Student: The target is an AraC family transcriptional regulator from Phyllobacteriaceae: MALASLIAREIESDQPFHERHLDGLVDGFLTLLFDIRLEPERRRPALSEAQLRQAMAYIDAHCLETIRLSDLAGEVGLSETYFSHAFKAAAGVSPHRWVMQERVRRAQTLLREGDQPVSWVAAQCGFADQAHFSRVFRSVTGMTPGAWKREQ

The starting design is a minibinder of 92 residues: SSEEEERRIRRMEEIARRFREKIEEALEEVEDKAYEEGGGSAAVRRKKRKLKMLNEFLEELYRRARRRGGRAGEPFERIARRFMRAIDYITA

Backbone model:
Amino acid sequence: MALASLIAREIESDQPFHERHLDGLVDGFLTLLFDIRLEPERRRPALSEAQLRQAMAYIDAHCLETIRLSDLAGEVGLSETYFSHAFKAAAGVSPHRWVMQERVRRAQTLLREGDQPVSWVAAQCGFADQAHFSRVFRSVTGMTPGAWKREQ
Amino acid sequence: SSEEEERRIRRMEEIARRFREKIEEALEEVEDKAYEEGGGSAAVRRKKRKLKMLNEFLEELYRRARRRGGRAGEPFERIARRFMRAIDYITA
Repeated sequence: MALASLIAREIESDQPFHERHLDGLVDGFLTLLFDIRLEPERRRPALSEAQLRQAMAYIDAHCLETIRLSDLAGEVGLSETYFSHAFKAAAGVSPHRWVMQERVRRAQTLLREGDQPVSWVAAQCGFADQAHFSRVFRSVTGMTPGAWKREQ
Repeated sequence: SSEEEERRIRRMEEIARRFREKIEEALEEVEDKAYEEGGGSAAVRRKKRKLKMLNEFLEELYRRARRRGGRAGEPFERIARRFMRAIDYITA
């Protein structure tokens, strides 16, 4: 924990604050303990508008199936790690979260328009079971599918 | 001044709160991905451990920064910003 102690000393130091020194300690800490190497700010991953549209179109076409991150990243010609960070920077949420939001939007349409059981709606929207569907639905909308349907 | 000191302390509190929120969101995402893949795995447990360790360390730094006062605000914020980026790497 030597790096942790050095970082703590910088917080407590009466000496003038040195940005690059602190950055170096933090980057070393993240590399050694977490195996994380942050990209420099000016080299942070990014998607072009075309790559973002391509990724979103792929998600729209396949969101009811299992979407593997490798397949999605490959669709736009990027590695998984690069794509994941670039997508989150561009879309504001992770690729996984984006897929879940799209599935919930489709579930809301089915719940509003039909009399089908919640379990059927979950299956139609790509969820393996109703318990998982309900948790994700609540995470996205703030309420369970049943409660949400009753308020329609 | 006293007002400036109070602003710096409030800023640190806000950053610490936002960091805790990002950790909670990240833990939810890791759990959700694990559920879709058929339950917990060693990789999922490792990600959760990393998130909890990172959270515990920033909380400790926050406590130290609070004891030192507003002068610790700038270095604390700089560390927290990098740790927020690290959360994205852990959950990726």

Where do they meet?

Tutor: Binder helices 2 and 3 cover a hydrophobic patch that includes the target's I7, I11, V26, F29, L30 and F34. Binder arginines pair with the acids along its rim, among them the target's E12, D14 and D23. Helix 1 lies against another surface, around the target's H96, M100 and H132. All structures and binding effects here are model predictions, and experiments might show something different.

Student: What does the first candidate, P75V in binder helix 3, do?

Tutor: It is predicted to be neutral, so the starting design remains the reference, the best design so far against which each change is judged. Proline rests on the target's F17, while valine also reaches E10, I11 and L22. The binder's A65 gains contact with target I11, but its R64, R68 and E74 lose interactions, which may offset the gains.

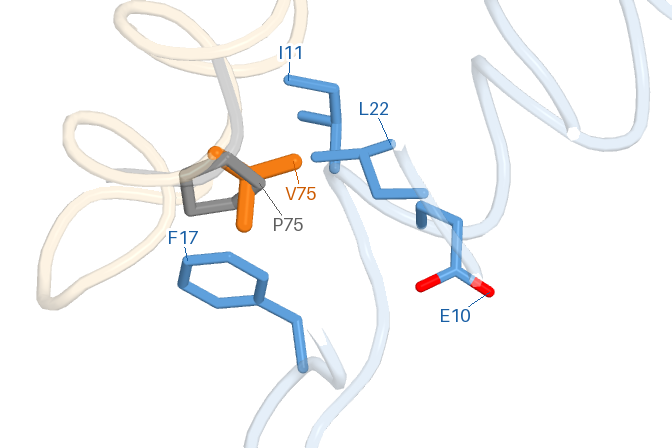
P75V beside target E10, I11, F17 and L22, with the old side chain gray, the new one orange and target residues blue. Dashes in these pictures mark polar contacts in a single prediction; some don't hold up in repeat predictions, and the text doesn't count them.

Student: What about F83Y with A86Q, in the same helix?

Tutor: Computed binding goes down sharply. In the reference, the binder's F83 sits against target V26, F29 and L30, and its A86 against L30. The candidate cannot be placed reliably, so its contacts are unknown. Larger, more polar side chains probably fit this hydrophobic patch badly, though either change could be responsible.

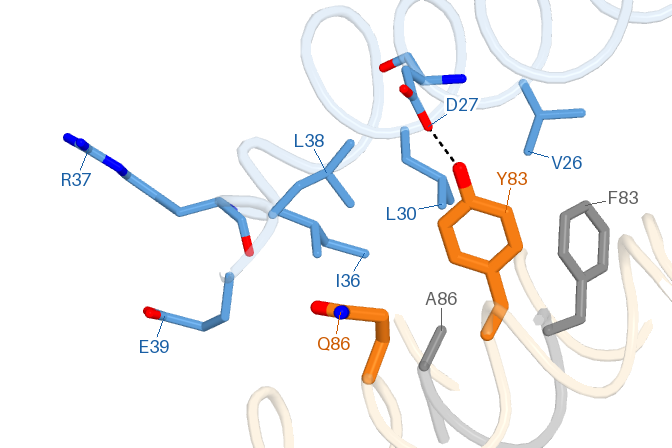
F83Y and A86Q near target V26, D27, L30, I36 and L38.

Student: And E29G in helix 1 with R64D in helix 2?

Tutor: This candidate is far less likely to bind, by the model. The binder's E29 hydrogen-bonds to target S94, while its R64 touches target A8 and forms a salt bridge with E12. No dependable arrangement emerges after the changes. Aspartate could repel E12 and glycine could destabilize helix 1, but their effects cannot be separated.

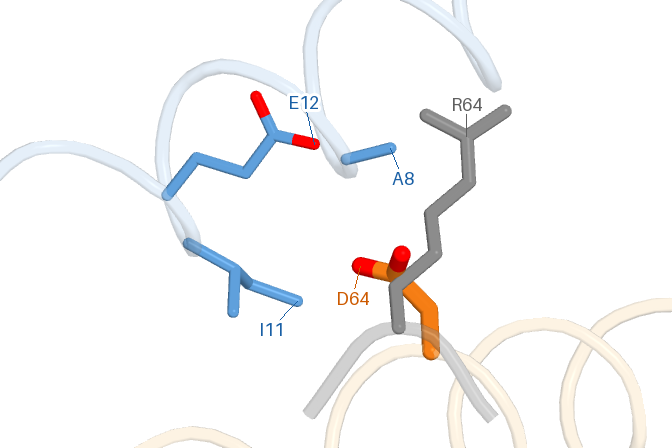
R64D beside target A8, I11 and E12.

Student: How do D32I in helix 1 and Y89H in helix 3 fare?

Tutor: Computed binding stays about level. Isoleucine trades aspartate's hydrogen bond to target H132 for contact with M100. Histidine keeps tyrosine's contact with target I36 but loses L38, H85 and the hydrogen bond to the E39 backbone. Those interactions may be dispensable, or the changes may compensate for each other.

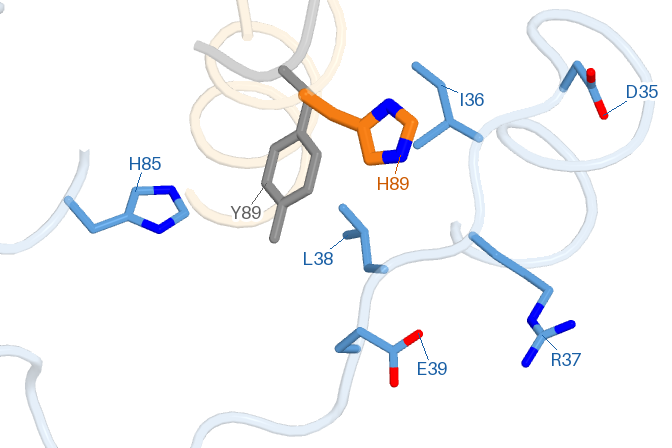
Y89H among target I36, L38, E39 and H85.

Student: What happens with E37D in helix 1?

Tutor: The change is predicted to be neutral. Neither acid has a lasting contact with the target here, so shortening the side chain while keeping its charge has little to disturb.

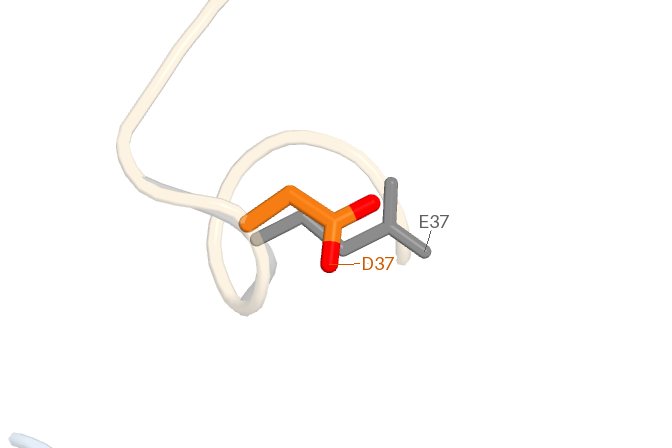
E37D, with no target residue near enough to be shown.

Student: And E74N in helix 3?

Tutor: It is about as likely to bind as the reference, by the model. Glutamate lies against the target's F17, while the shorter, uncharged asparagine has no regular partner. That contact apparently contributes little.

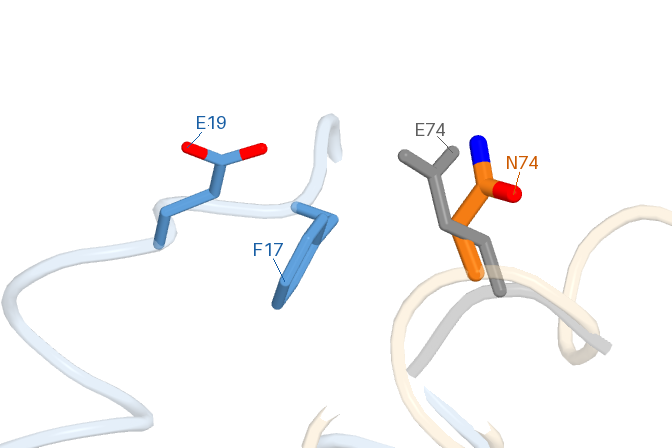
E74N near target F17 and E19.

Student: What does K50M do in helix 2?

Tutor: Computed binding hardly moves. Lysine leans on the target's F34 and hydrogen-bonds to its backbone. Methionine loses the bond but preserves the packing, suggesting that a long, flexible side chain is enough here.

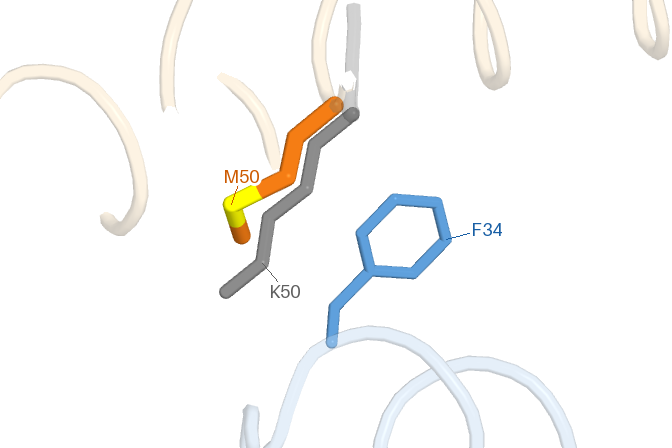
K50M beside target F34.

Student: How about R68H, further along that helix?

Tutor: This is an equally good predicted binder. Both residues touch the target's E12 and hydrogen-bond to its backbone. Histidine gives up the bond to the target's S13 backbone and replaces the D14 salt bridge with a hydrogen bond, so this rim seems to accept different polar partners.

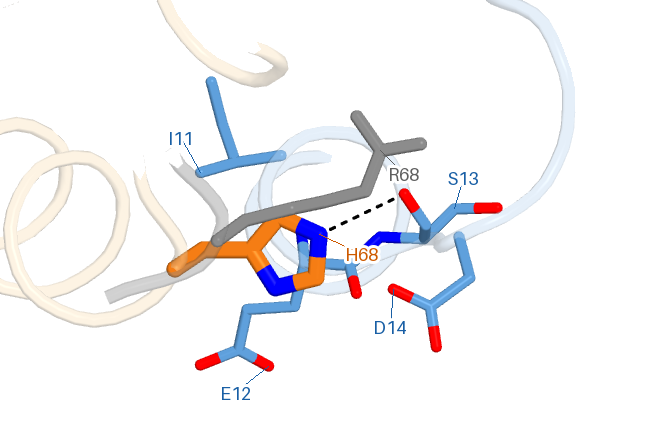
R68H alongside target I11, E12, S13 and D14.

Student: What if D32E is paired with R64K?

Tutor: Together they are predicted to be neutral. Glutamate keeps the hydrogen bond to target H132, though it no longer packs there. Lysine keeps arginine's contact with target A8 and its salt bridge to E12. That fits a preference for positive charge at binder position 64, without proving it.

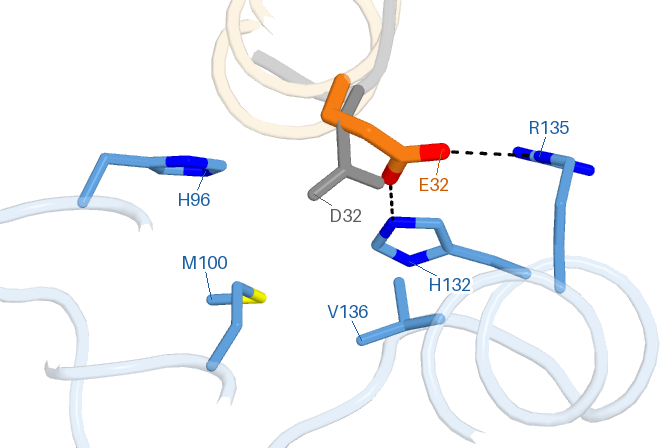
D32E near target H96, M100, H132 and R135.

Student: And L61M with R67Y, both in helix 2?

Tutor: Computed binding is essentially unchanged. Methionine covers the target's I7 and A8 as leucine does, conserving the hydrophobic contact. The binder's R67 only grazes target E12, and tyrosine finds no stable partner in its place.

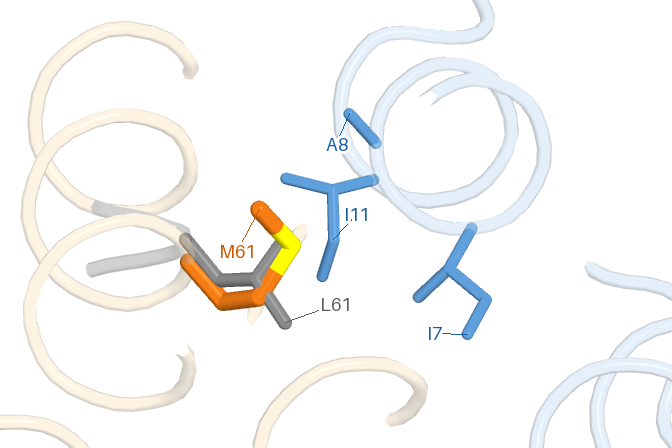
L61M beside target I7, A8 and I11.

Student: What comes of F76W with I79Y in helix 3?

Tutor: The pair is predicted to be strongly deleterious. The binder's I79 nestles among target I7, I11, L22 and V26, while its F76 just brushes I11. The model gives no trustworthy complex for the candidate. Tyrosine may crowd the hydrophobic patch or bury its hydroxyl, and tryptophan may disturb the binder's own packing.

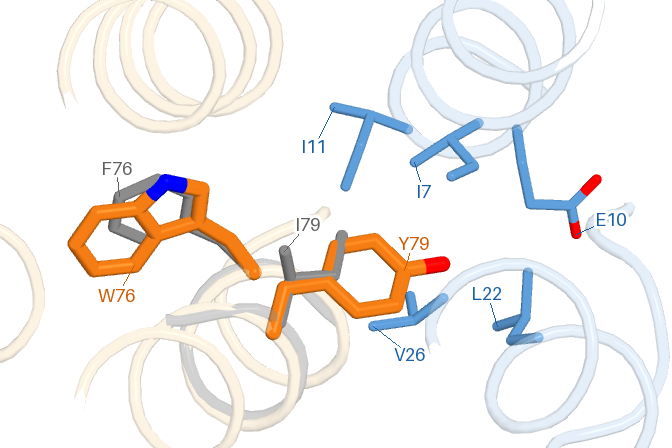
I79Y and F76W among target I7, E10, I11, L22 and V26.

Student: How does R71N in helix 3 compare?

Tutor: It is neither more nor less likely to bind, by the model. Arginine only skims the target's D14, and asparagine makes no persistent contact. The binder's R68 loses its bond to the target's E12 backbone and its I79 loses touch with target I7, at no evident cost.

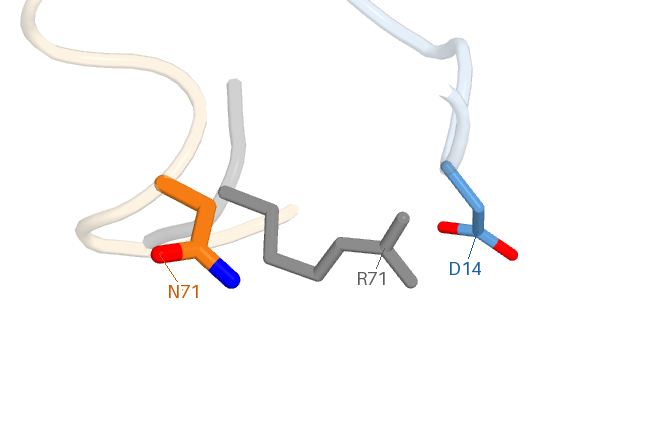
R71N near target D14.

Student: What about E28P in helix 1 with R85F in helix 3?

Tutor: Computed binding holds steady, so the reference is still the starting design. The binder's E28 scarcely reaches target S139, and proline has no lasting contact. Phenylalanine loses arginine's salt bridge to target E41 and its bond to the E39 backbone, but lies against L38, E41, R44 and H85. It also removes a positive charge near target R44, so gains and losses may balance.

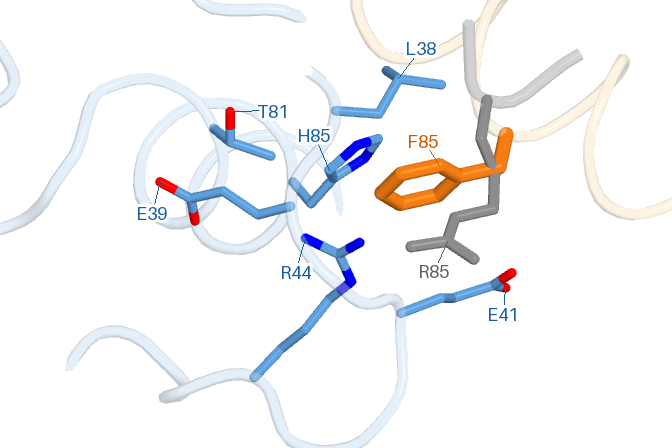
R85F among target L38, E39, E41, R44 and H85.

Student: And E28L by itself?

Tutor: Computed binding goes up, and this candidate becomes the reference. Where glutamate hardly meets the target, leucine packs against its R97 and S139. Nearby, binder E29 gains a salt bridge to target K88 and swaps its hydrogen bond with S94 for packing, while binder E31 pairs with target R135. Leucine favors helices and can rest on the hydrocarbon part of an arginine, which plausibly suits this spot.

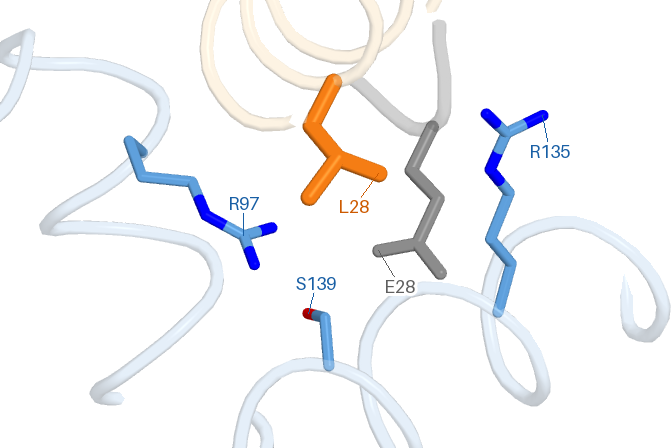
E28L beside target R97, R135 and S139.

Student: What do E36L and E37D do in helix 1 of that reference?

Tutor: They give a better predicted binder, and both are carried forward. In the reference carrying E28L, binder E36 touches target T66 and H96, bonds to the I67 backbone and forms a salt bridge with R103. Leucine instead settles against target H96, V99 and M100. At binder position 37, aspartate keeps the packing and hydrogen bond that glutamate now makes with target H96, but loses a bond to the L69 backbone. Binder Y35 also gains contact with target M100 and the G126 backbone.

A nonpolar side chain beside valine and methionine is a plausible explanation. However, the neutral result for E37D alone comes from a design where that position has no steady contact, so the credit stays with the pair.

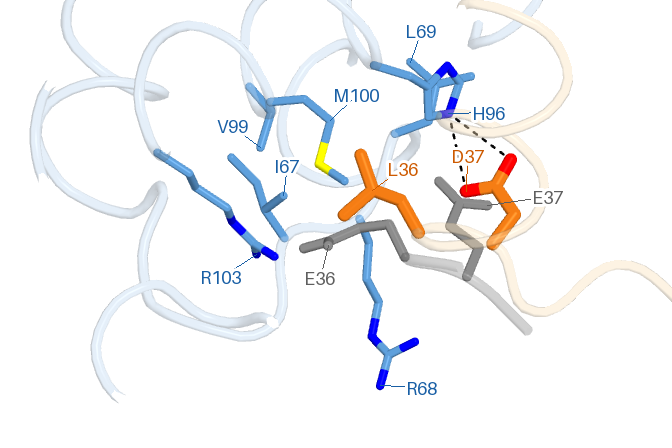
E36L and E37D near target I67, L69, H96, V99, M100 and R103.

Student: How does E74Y in helix 3 fare?

Tutor: It is predicted to be neutral and is not kept. Glutamate touches the target's F17 but sits near the like charge of E19, whereas tyrosine engages neither consistently. As with asparagine, this position seems to matter little.

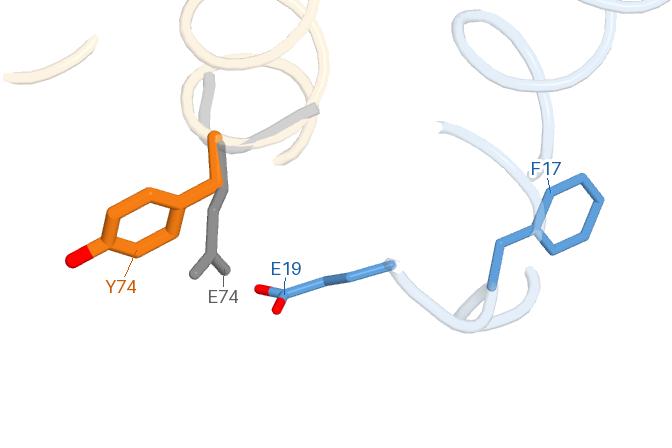
E74Y near target F17 and E19.

Student: And R68K in helix 2?

Tutor: Computed binding is about the same, so arginine stays. Lysine preserves the hydrogen bond to the target's E12 backbone and the salt bridge with D14, and lies against both residues. It appears to do much the same job.

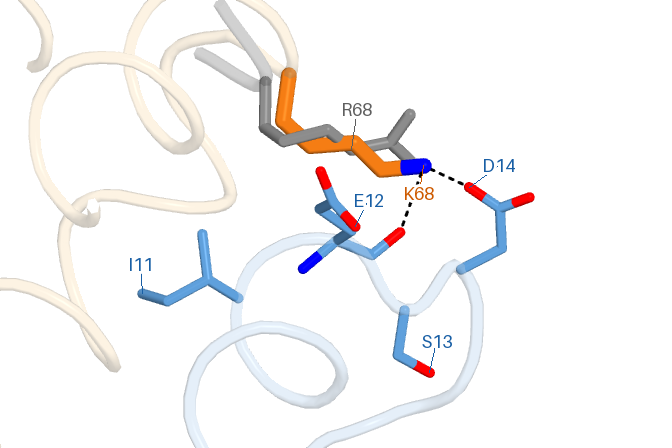
R68K alongside target I11, E12, S13 and D14.

Student: What about E25M in helix 1 together with P75V?

Tutor: This candidate is more likely to bind, by the model, and becomes the reference. Binder E25 has no regular partner, but methionine reaches the target's R97. Proline touches target I11 and F17 in this background, and valine adds E10 and L22, while binder A65 gains contact with I11. Since P75V alone is neutral in the starting design, extra nonpolar cover for R97 is a tempting explanation, but no candidate isolates E25M.

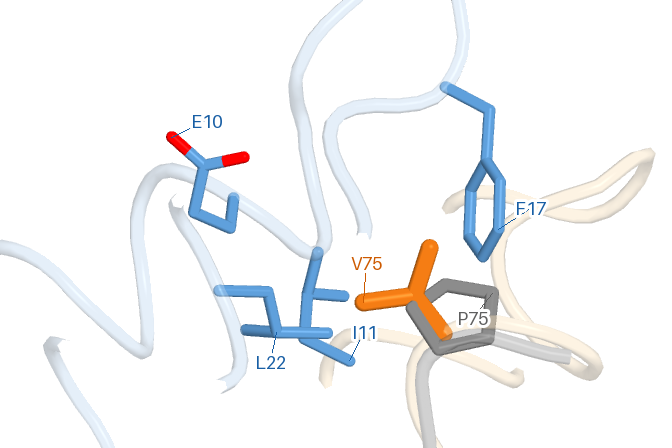
P75V beside target E10, I11, F17 and L22.

Student: Which design is best overall?

Tutor: The one carrying E25M, E28L, E36L, E37D and P75V, a far better predicted binder than the start: SSEEEERRIRRMEEIARRFREKIEMALLEVEDKAYLDGGGSAAVRRKKRKLKMLNEFLEELYRRARRRGGRAGEVFERIARRFMRAIDYITA

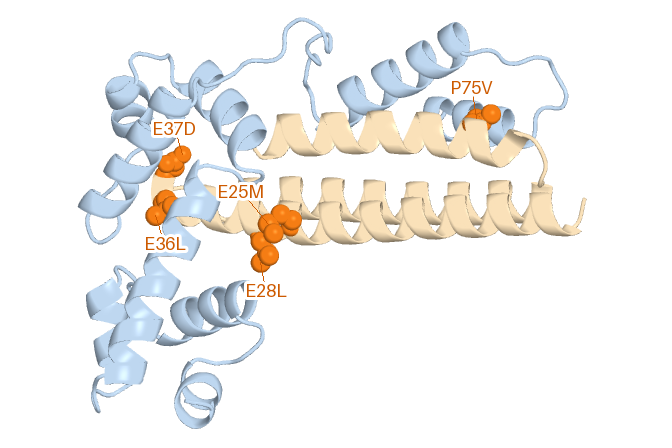
The whole final complex, with the target pale blue, the binder pale orange and side chains that differ from the start as orange spheres.

Student: So what does this target want from a binder?

Tutor: The predictions favor a closely fitted hydrophobic center. The binder's L54, F57, L61, I79, F83 and A86 cover the target surface running from I7 and I11 to L30 and F34. Methionine is tolerated at binder position 61, but the paired changes that put larger or more polar residues at 76 and 79, or at 83 and 86, are ones to avoid.

At the acidic rim, the favored designs keep positive partners: binder R64 for target E12, R68 for D14, and R78 and R82 for the E19, D23 and D27 cluster. Lysine serves at binder position 64, and lysine or histidine at 68, whereas aspartate at 64 combined with glycine at 29 sharply lowers computed binding. Binder positions 67, 71 and 74 appear permissive.

Along helix 1, the predictions favor nonpolar side chains in place of several glutamates: binder M25 and L28 against target R97, and binder L36 against target H96, V99 and M100. Of these, only E28L shows its predicted benefit alone. Between them, the binder's E29, D32 and D37 supply polar contacts to the target's K88, R97 and H96, so the favored surface combines hydrophobic packing with acids placed where they have a partner.